# Reading the interface of a minibinder for an Hsp20-family protein

The target is an Hsp20/alpha crystallin family protein from a Planctomycetota bacterium, possibly just one domain of it. This family comprises the small heat shock proteins.

Target sequence: MEVGPKRATFRGRSMHRLSLAGSHEDLGHLARHMSSLMQRVLHSGFSPAGRSSDWTPAVDVSEAADRYEIVVELAGVRREDIQVFTENHFLSVAGRRGDPTCPDKMCVHQMEIEQGRFCRRLRLPDDADEAGVEARQRDGLLTITIPKRAAPPREDRP

The site combines a helical stretch, from Asp26 to Ser44, with neighboring loops and with strands carrying Glu63, Tyr68, Phe90 and Arg120 to Arg123. The binder has 63 residues and uses two helices joined by a loop.

Starting binder: LLRELRQILREMERDLREIQRLYERSKRPNSGIPALAATVLKHEMEENYAMVKARYDELKRAQ

Predicted complex (target, then binder):
């Protein structure tokens, strides 16, 4: 009865710029190892105080020649319940997901889908144009597009 | 408990050194390392480490 991960989207996303070099696989490995370490922390009885009880949606990040794209997995979240904003070189995605199950359920036998308030905060690269951030939602995915800024003016020319 | 947390922190420290190297490389032209992904991951790893480290130090002092 052991459950294996089923993330077909990873295979479909390997053609993005993040999948073009072996270095992106190193980032993926570090991300998974960080998740594993945090699970071990939780199982040891440690509770990280100071963070809200908000759940953190999964994201994929990618880069094109002229923009950054961030895809946030928000199945079952209504557009009106999503806030996307930038502040001090951070992109924030916040909101809430209602209970996806029937409202008259008698008891819960298994509950793995995160619900309630969520928040994901991402540090943006220096060349991200925060004023040009756009977001659209389709099929439970929120796609955020951030244009790259033009190259900065040269400051020192002999 | 403390022993497990210390081992986890050592693994996090190892990973932080790796992400720092990848982050620095991502800032160079033609590095092949996605800058946004490296920036995001580094920050998240640093935040997680700080939280676990602070709690570990607190528990260690109470011992």
């Amino acid at each position: 009865m052991e459950v294996g991960p089923k993330r077909a989207t990873f295979r479909g996303r390997s053609m993005h710029r993040l999948s073009l070099a072996g270095s992106h696989e190193d980032l993926g490995h570090l991300a998974r190892h960080m998740s594993s370490l945090m699970q071990r922390v939780l199982h040891s009885g440690f509770s990280p105080a100071g963070r809200s009880s908000d759940w953190t949606p999964a994201v994929d990040v990618s880069e094109a020649a002229d923009r950054y794209e961030i895809v946030v997995e928000l199945a079952g979240v209504r557009r009106e319940d999503i806030q996307v904003f930038t502040e001090n070189h951070f992109l924030s995605v916040a909101g809430r997901r209602g209970d996806p199950t029937c409202p008259d359920k008698m008891c819960v036998h298994q509950m793995e889908i995160e619900q309630g308030r969520f928040c994901r905060r991402l540090r943006l690269p220096d060349d991200a144009d925060e004023a040009g951030v756009e977001a659209r939602q389709r099929d439970g995915l929120l796609t955020i597009t951030i244009p790259k800024r033009a190259a900065p003016p040269r400051e020192d020319r002999p | 408990l403390l022993r497990e947390l210390r081992q986890i922190l050592r693994e996090m420290e190892r990973d932080l050194r790796e992400i720092q190297r990848l982050y620095e490389r991502s800032k160079r032209p033609n590095s092949g390392i996605p800058a946004l992904a490296a920036t995001v991951l580094k920050h998240e790893m640093e935040e997680n480490y700080a939280m676990v480290k602070a709690r570990y130090d607190e528990l260690k002092r109470a011992q």

All structures are modeled, and every verdict on binding is a prediction from a computed interface score, not a measurement. Each mutant makes swaps in the reference, the best binder so far.

## 1. D15I/T39E/R55L

Binder Asp15 touches target Leu30 and hydrogen-bonds to His33. Binder Thr39 rests on target Arg123, and binder Arg55 on target Phe46.

The mutant is about level by the score, so the reference stays. Its pose is too uncertain to interpret, and opposing effects could be hidden among the swaps.

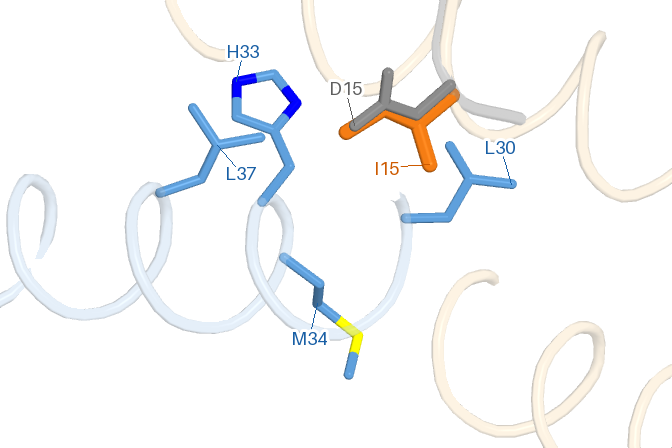
D15I overlaid on the earlier pose near target Leu30 and His33, with the old side chain gray, the new one orange and target residues blue. Here and below, any dashes link polar atoms that lie close in one sampled model; the text goes by what most predictions agree on, which may be fewer bonds.

## 2. E11W/D15Y/P34W

Binder Glu11 hydrogen-bonds to target His33, touches Leu37 and forms a salt bridge with Arg40. Binder Asp15 also bonds to target His33, while Pro34 meets target His24.

The calculation disfavors this mutant, and no reliable pose emerges. Three large aromatics may be hard to accommodate, but none can be blamed individually.

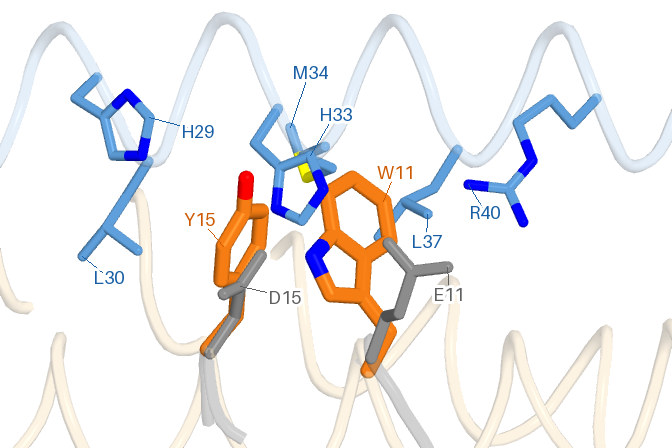
D15Y and E11W overlaid on the earlier pose near target Leu30, His33, Leu37 and Arg40.

## 3. I8Y

Ile8, in the binder's first helix, lies against target Leu37, Arg40 and Val41.

Predicted binding is essentially unchanged, and Ile8 stays. Tyrosine keeps target Arg40 and Val41 but loses Leu37. Binder Met51 gains target Pro48 as binder Val52 loses target Val41, so gains and losses may cancel.

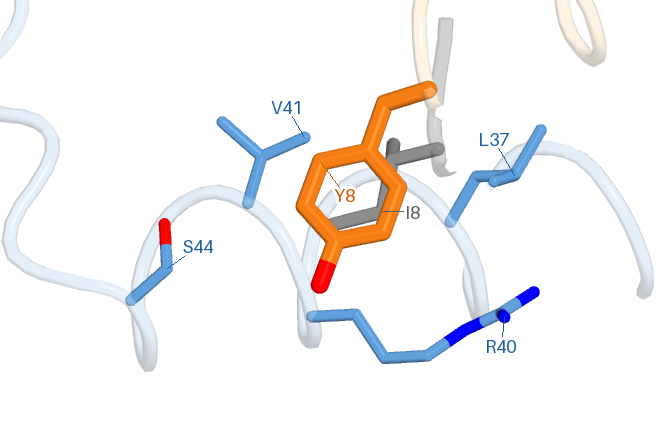
I8Y beside target Leu37, Arg40 and Val41.

## 4. E4A

Glu4, early in the same helix, only grazes target Ser44.

The score hardly moves, and the swap is not kept. Alanine makes no lasting contact, suggesting that the glutamate contributes little.

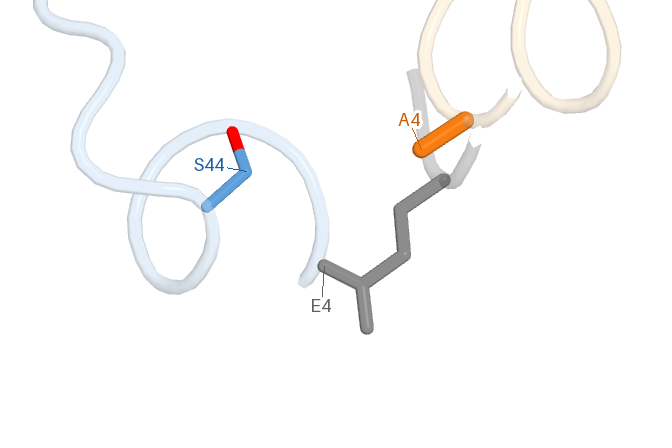
E4A beside target Ser44.

## 5. I33V

Ile33, in the binder's connecting loop, rests on target Ser23.

This mutant is far superior by the score and becomes the reference. Valine, one carbon smaller, meets target His24 instead. In the second helix, binder Leu36 gains a backbone hydrogen bond with target Glu63, and binder Thr39 reaches target Pro125. The smaller side chain probably lets the loop and adjoining helix seat more closely.

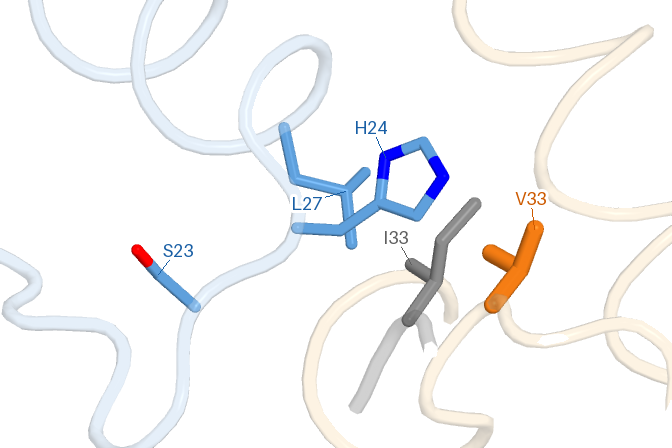
I33V near target Ser23, His24 and Leu27.

## 6. E4M/A35H/R55Y

Binder Glu4 brushes target Arg40 and Ser44. In the second helix, Ala35 has a backbone hydrogen bond with target Glu63, and Arg55 leans on target Phe46.

The result is a better predicted binder, and all three swaps carry forward. Met4 remains marginal, His35 keeps the bond and adds target Pro125, and Tyr55 stays on target Phe46. Binder Met12 gains target Met34 and Met38, though binder Leu41 loses target Leu30 and Met34. The new rings plausibly suit their proline and phenylalanine neighbors, but the credit is shared.

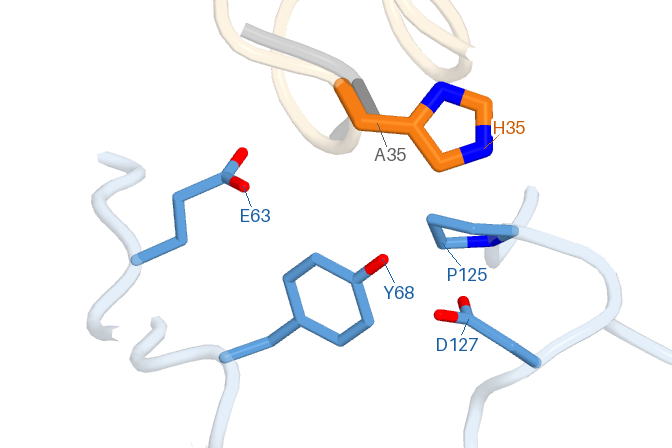
A35H among target Glu63, Tyr68, Pro125 and Asp127.

## 7. K42H/Y55W/R61A

Binder Tyr55 contacts target Phe46, whereas Lys42 and Arg61 have no regular partner on the target.

The calculation favors this mutant, making it the new reference. Trp55 spans target Val41, Gly45 and Phe46, and binder His35 picks up target Tyr68. His42 and Ala61 still make no lasting contact. The broader nonpolar face of tryptophan is the likeliest explanation, although it is not tested alone.

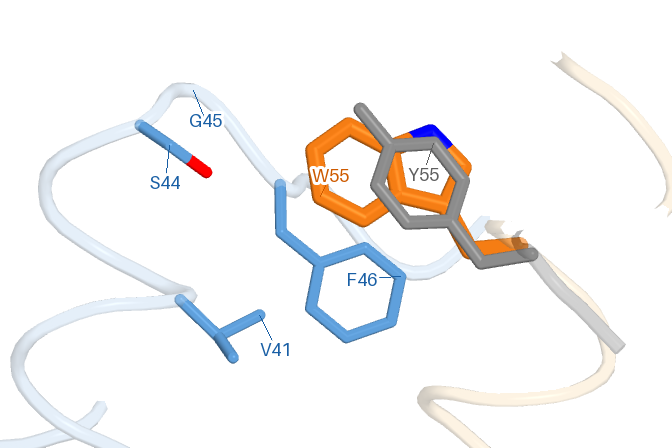
Y55W beside target Val41, Gly45 and Phe46.

## 8. P34K/L36V/E44K

Binder Pro34 sits on target His24 and Leu27. Leu36 nestles among target Val61, Tyr68, Ile70 and Pro125, with a backbone bond to Glu63. Binder Glu44 pairs with target Arg120.

By the score, the mutant is far inferior. Lys34 loses target Leu27, Val36 retains only target Tyr68 and Pro125, and Lys44 scarcely reaches target Arg120. Both backbone bonds to target Glu63 disappear. An underfilled hydrophobic pocket and a reversed charge could each contribute.

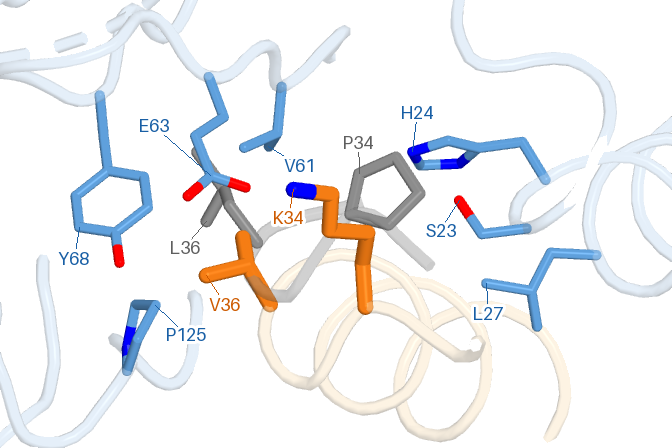
L36V and P34K near target His24, Leu27, Val61, Tyr68 and Pro125.

## 9. A38I/H43F/W55M

Along the binder's second helix, Ala38 touches target Leu27, His43 touches target Phe90 and Arg123, and Trp55 covers target Val41, Gly45 and Phe46.

This is a much poorer predicted binder. Ile38 and Phe43 keep the same partners, while Met55 trades target Gly45 for Pro48. Binder His35 loses target Tyr68, and Leu36 loses target Ile70. Extra bulk may displace the helix, but the contacts do not reveal a clear cause.

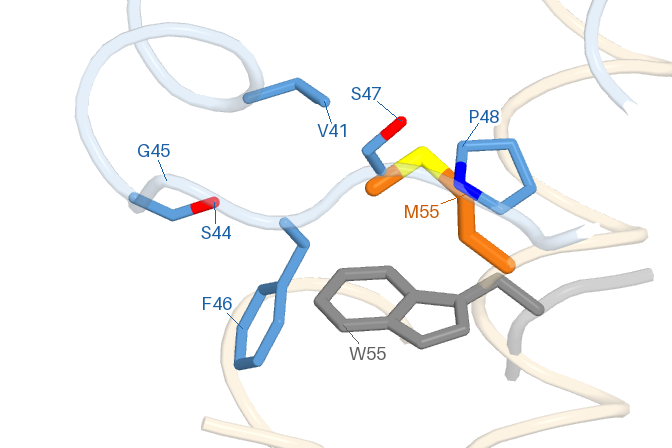
W55M near target Val41, Gly45, Phe46 and Pro48.

## 10. L5A

Leu5, in the first helix, makes only glancing contact with target Val41 and Ser44.

The calculation finds little difference, so Leu5 stays. Alanine falls out of contact, binder Met4 settles on target Ser44, and Trp55 loses target Gly45. This edge of the interface appears forgiving.

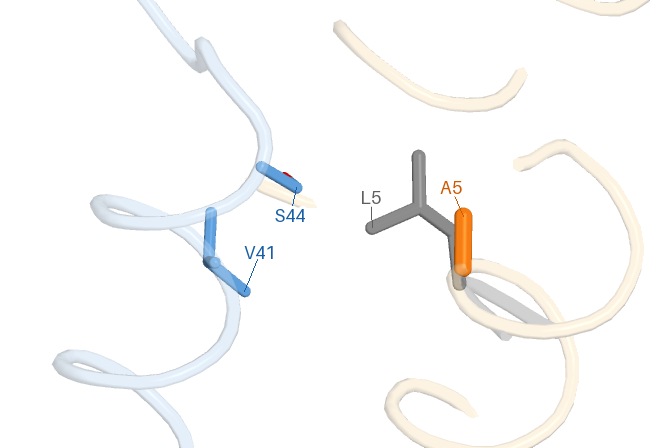
L5A near target Val41 and Ser44.

## 11. L1S/H35F/L41I

Binder Leu1 skims target Ser44. His35 contacts target Tyr68 and Pro125 and has its backbone bond with Glu63. Binder Leu41 fits against target Leu18, Leu27 and Ala31.

The mutant is strongly disfavored by the calculation. Ser1 makes no stable contact, Phe35 keeps only target Pro125, and Ile41 keeps only target Leu27. Binder Leu36 also loses its bond with target Glu63. Shape may matter as much as hydrophobicity, since isoleucine branches closer to the backbone than leucine does.

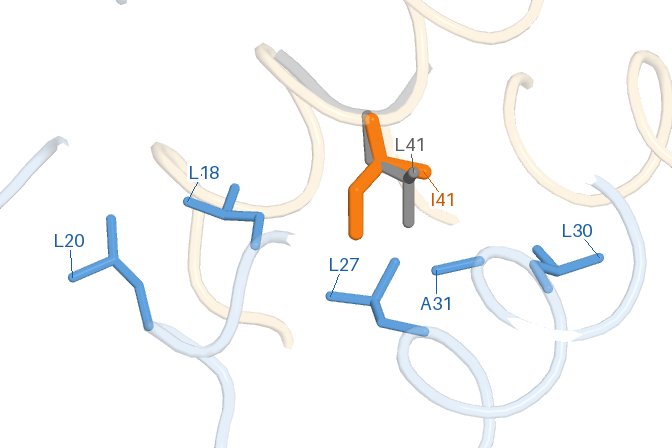
L41I among target Leu18, Leu27 and Ala31.

## 12. I8M/E18L/H43M

Binder Ile8 touches target Leu37, Arg40 and Val41. Glu18 lies on target Leu30, near the like charge of Asp26, and binder His43 contacts target Phe90 and Arg123.

Predicted binding is far poorer, and the model cannot place the mutant with confidence. Any relief of charge repulsion fails to rescue the combination, and there are no dependable contacts to explain why.

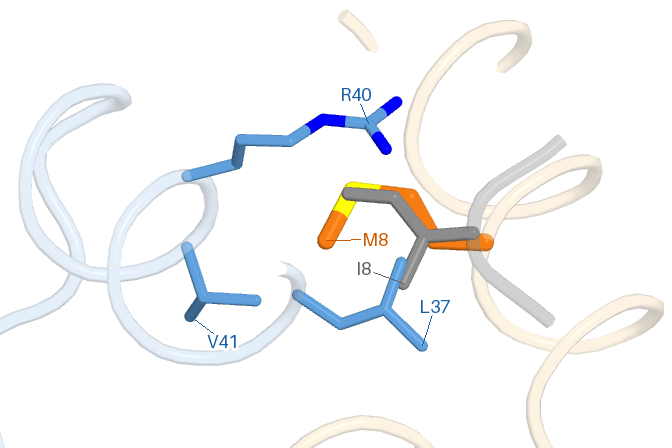
I8M beside target Leu37, Arg40 and Val41.

## 13. L1E

Leu1, at the binder's tip, lightly touches target Ser44.

Mutant and reference score about alike, so the reference stands. Glutamate finds no steady partner, which suggests that this position need not be hydrophobic.

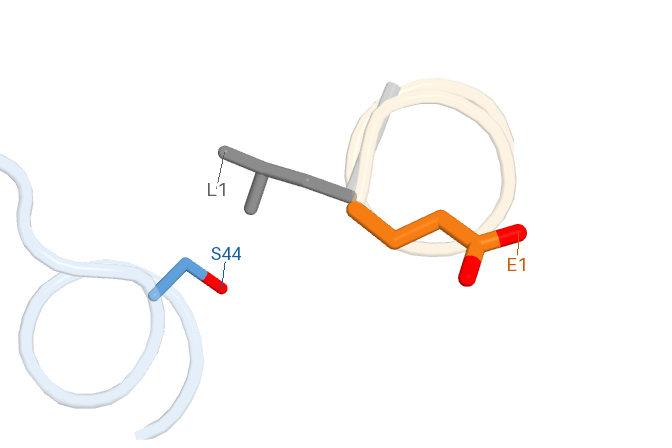
L1E near target Ser44.

## 14. E18Q/A37Q/E44K

Binder Glu18 rests on target Leu30 near Asp26, and Ala37 grazes target Leu20, Leu27 and Val61. Binder Glu44 forms the salt bridge with target Arg120.

The score marks this mutant as far inferior. Gln18 keeps target Leu30 without the charge conflict, and Gln37 only brushes target His24 and Leu27. Lys44 loses contact, and both backbone bonds to target Glu63 vanish. Lysine facing arginine is a likely liability, though the larger residue at 37 may also disturb the fit.

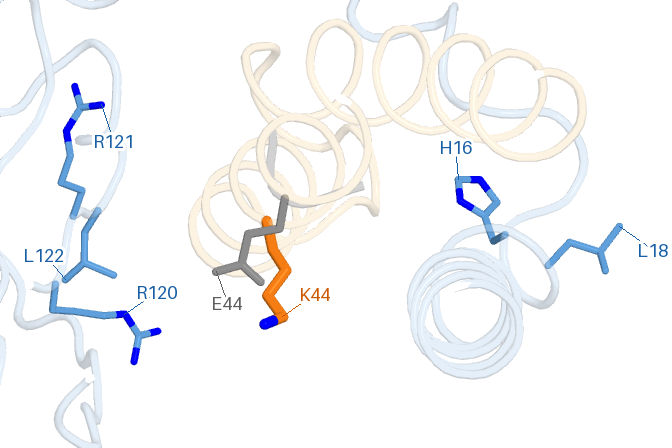
E44K near target Leu18, Arg120 and Leu122.

## 15. T39F

Thr39, in the second helix, lies against target Arg123, Leu124 and Pro125.

This single swap gives a much poorer predicted binder. Phenylalanine keeps all three partners, but binder His35 loses target Pro125, and both His35 and Leu36 lose their bonds with target Glu63. The rigid ring probably wedges the start of the helix away. Glutamate, included at this position in the neutral mutant 1, is slimmer and more flexible.

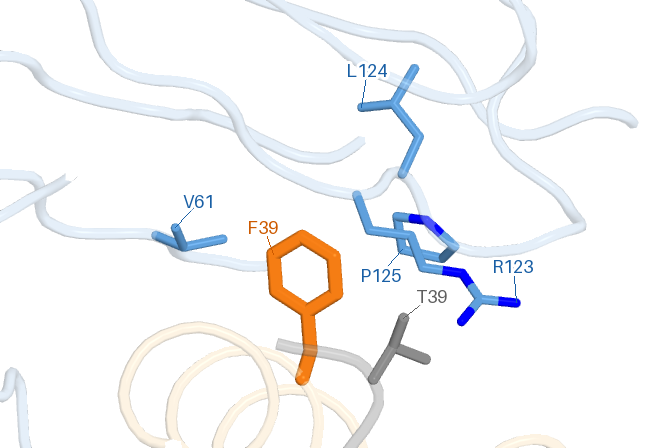
T39F against target Arg123, Leu124 and Pro125.

## 16. I19A

Ile19, in the first helix, packs against target Leu30.

The prediction is effectively a tie, and Ile19 remains. Alanine hardly reaches target Leu30, but binder Asp15, Glu18 and Met45 also contact that residue in the reference, perhaps making Ile19 dispensable.

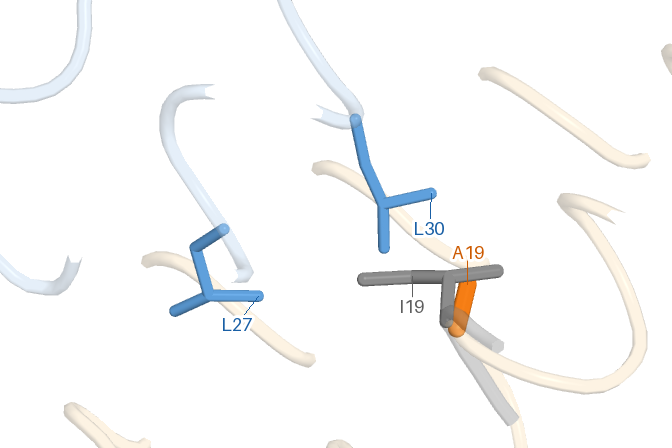
I19A near target Leu27 and Leu30.

## 17. A38I/E44A/M45D

Binder Ala38 meets target Leu27, Glu44 pairs with target Arg120, and Met45 lies across target Leu30 and Met34.

The calculation heavily disfavors the mutant. Ile38 still touches target Leu27, but Ala44 loses the salt bridge and Asp45 keeps only target Met34. The whole pose shifts, and binder His35 loses its bond with target Glu63. Putting a charge on a hydrophobic patch is probably costly, although the other swaps could share the blame.

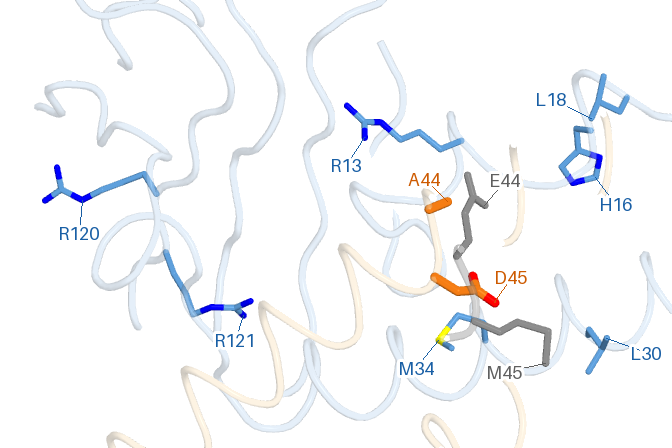
E44A and M45D near target Leu30, Met34 and Arg120.

## 18. E11T

Binder Glu11 contacts target His33 and Leu37, hydrogen-bonding to the histidine and forming a salt bridge with Arg40.

The mutant is roughly equal by the score and is not adopted. Threonine retains only target Leu37. The lost polar interactions seem to add little, perhaps because water competes for the same groups.

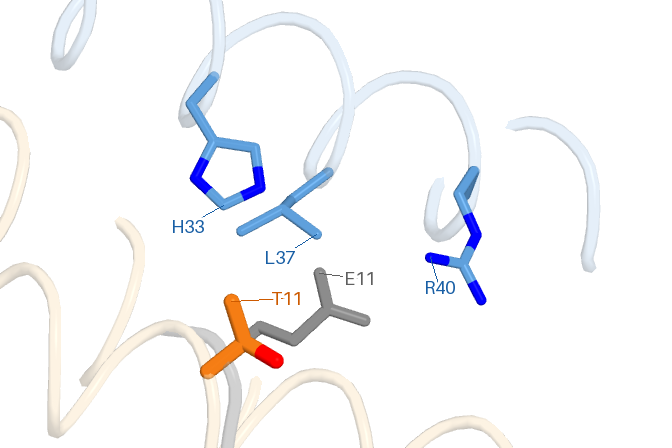
E11T beside target His33, Leu37 and Arg40.

## What the target wants from a binder

The best design is mutant 7, carrying E4M/I33V/A35H/K42H/R55W/R61A. It is a far better predicted binder than the start, with a confidently modeled interface.

Best binder: LLRMLRQILREMERDLREIQRLYERSKRPNSGVPHLAATVLHHEMEENYAMVKAWYDELKAAQ

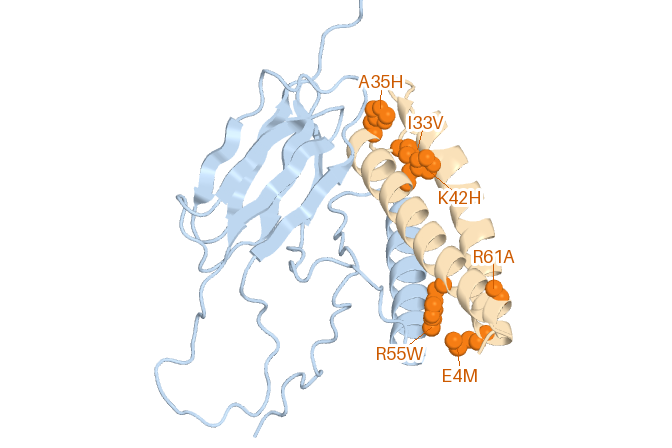
The final complex, with the target pale blue, the binder pale orange and side chains that differ from the start as orange spheres.

The predictions favor a close fit where the binder's loop enters its second helix. Single swaps give the clearest evidence: valine is preferred to isoleucine at 33, and compact threonine to phenylalanine at 39. Backbone bonds from binder His35 and Leu36 to target Glu63 accompany the best designs and are often lost in poor ones.

Combined swaps suggest, less firmly, keeping leucines at binder positions 36 and 41 and methionine at 45 for the target's hydrophobic patches. They also point to small Ala38, histidines at 35 and 43, acidic Glu44 opposite target Arg120, and a broad aromatic at 55 over target Phe46.

The first helix covers the target's helical face but tolerates individual changes at 1, 4, 5, 8, 11 and 19. The predictions caution against crowding the start of the second helix, removing the acid at 44, adding charge at 45, or loading the first helix and loop with several large aromatics at once.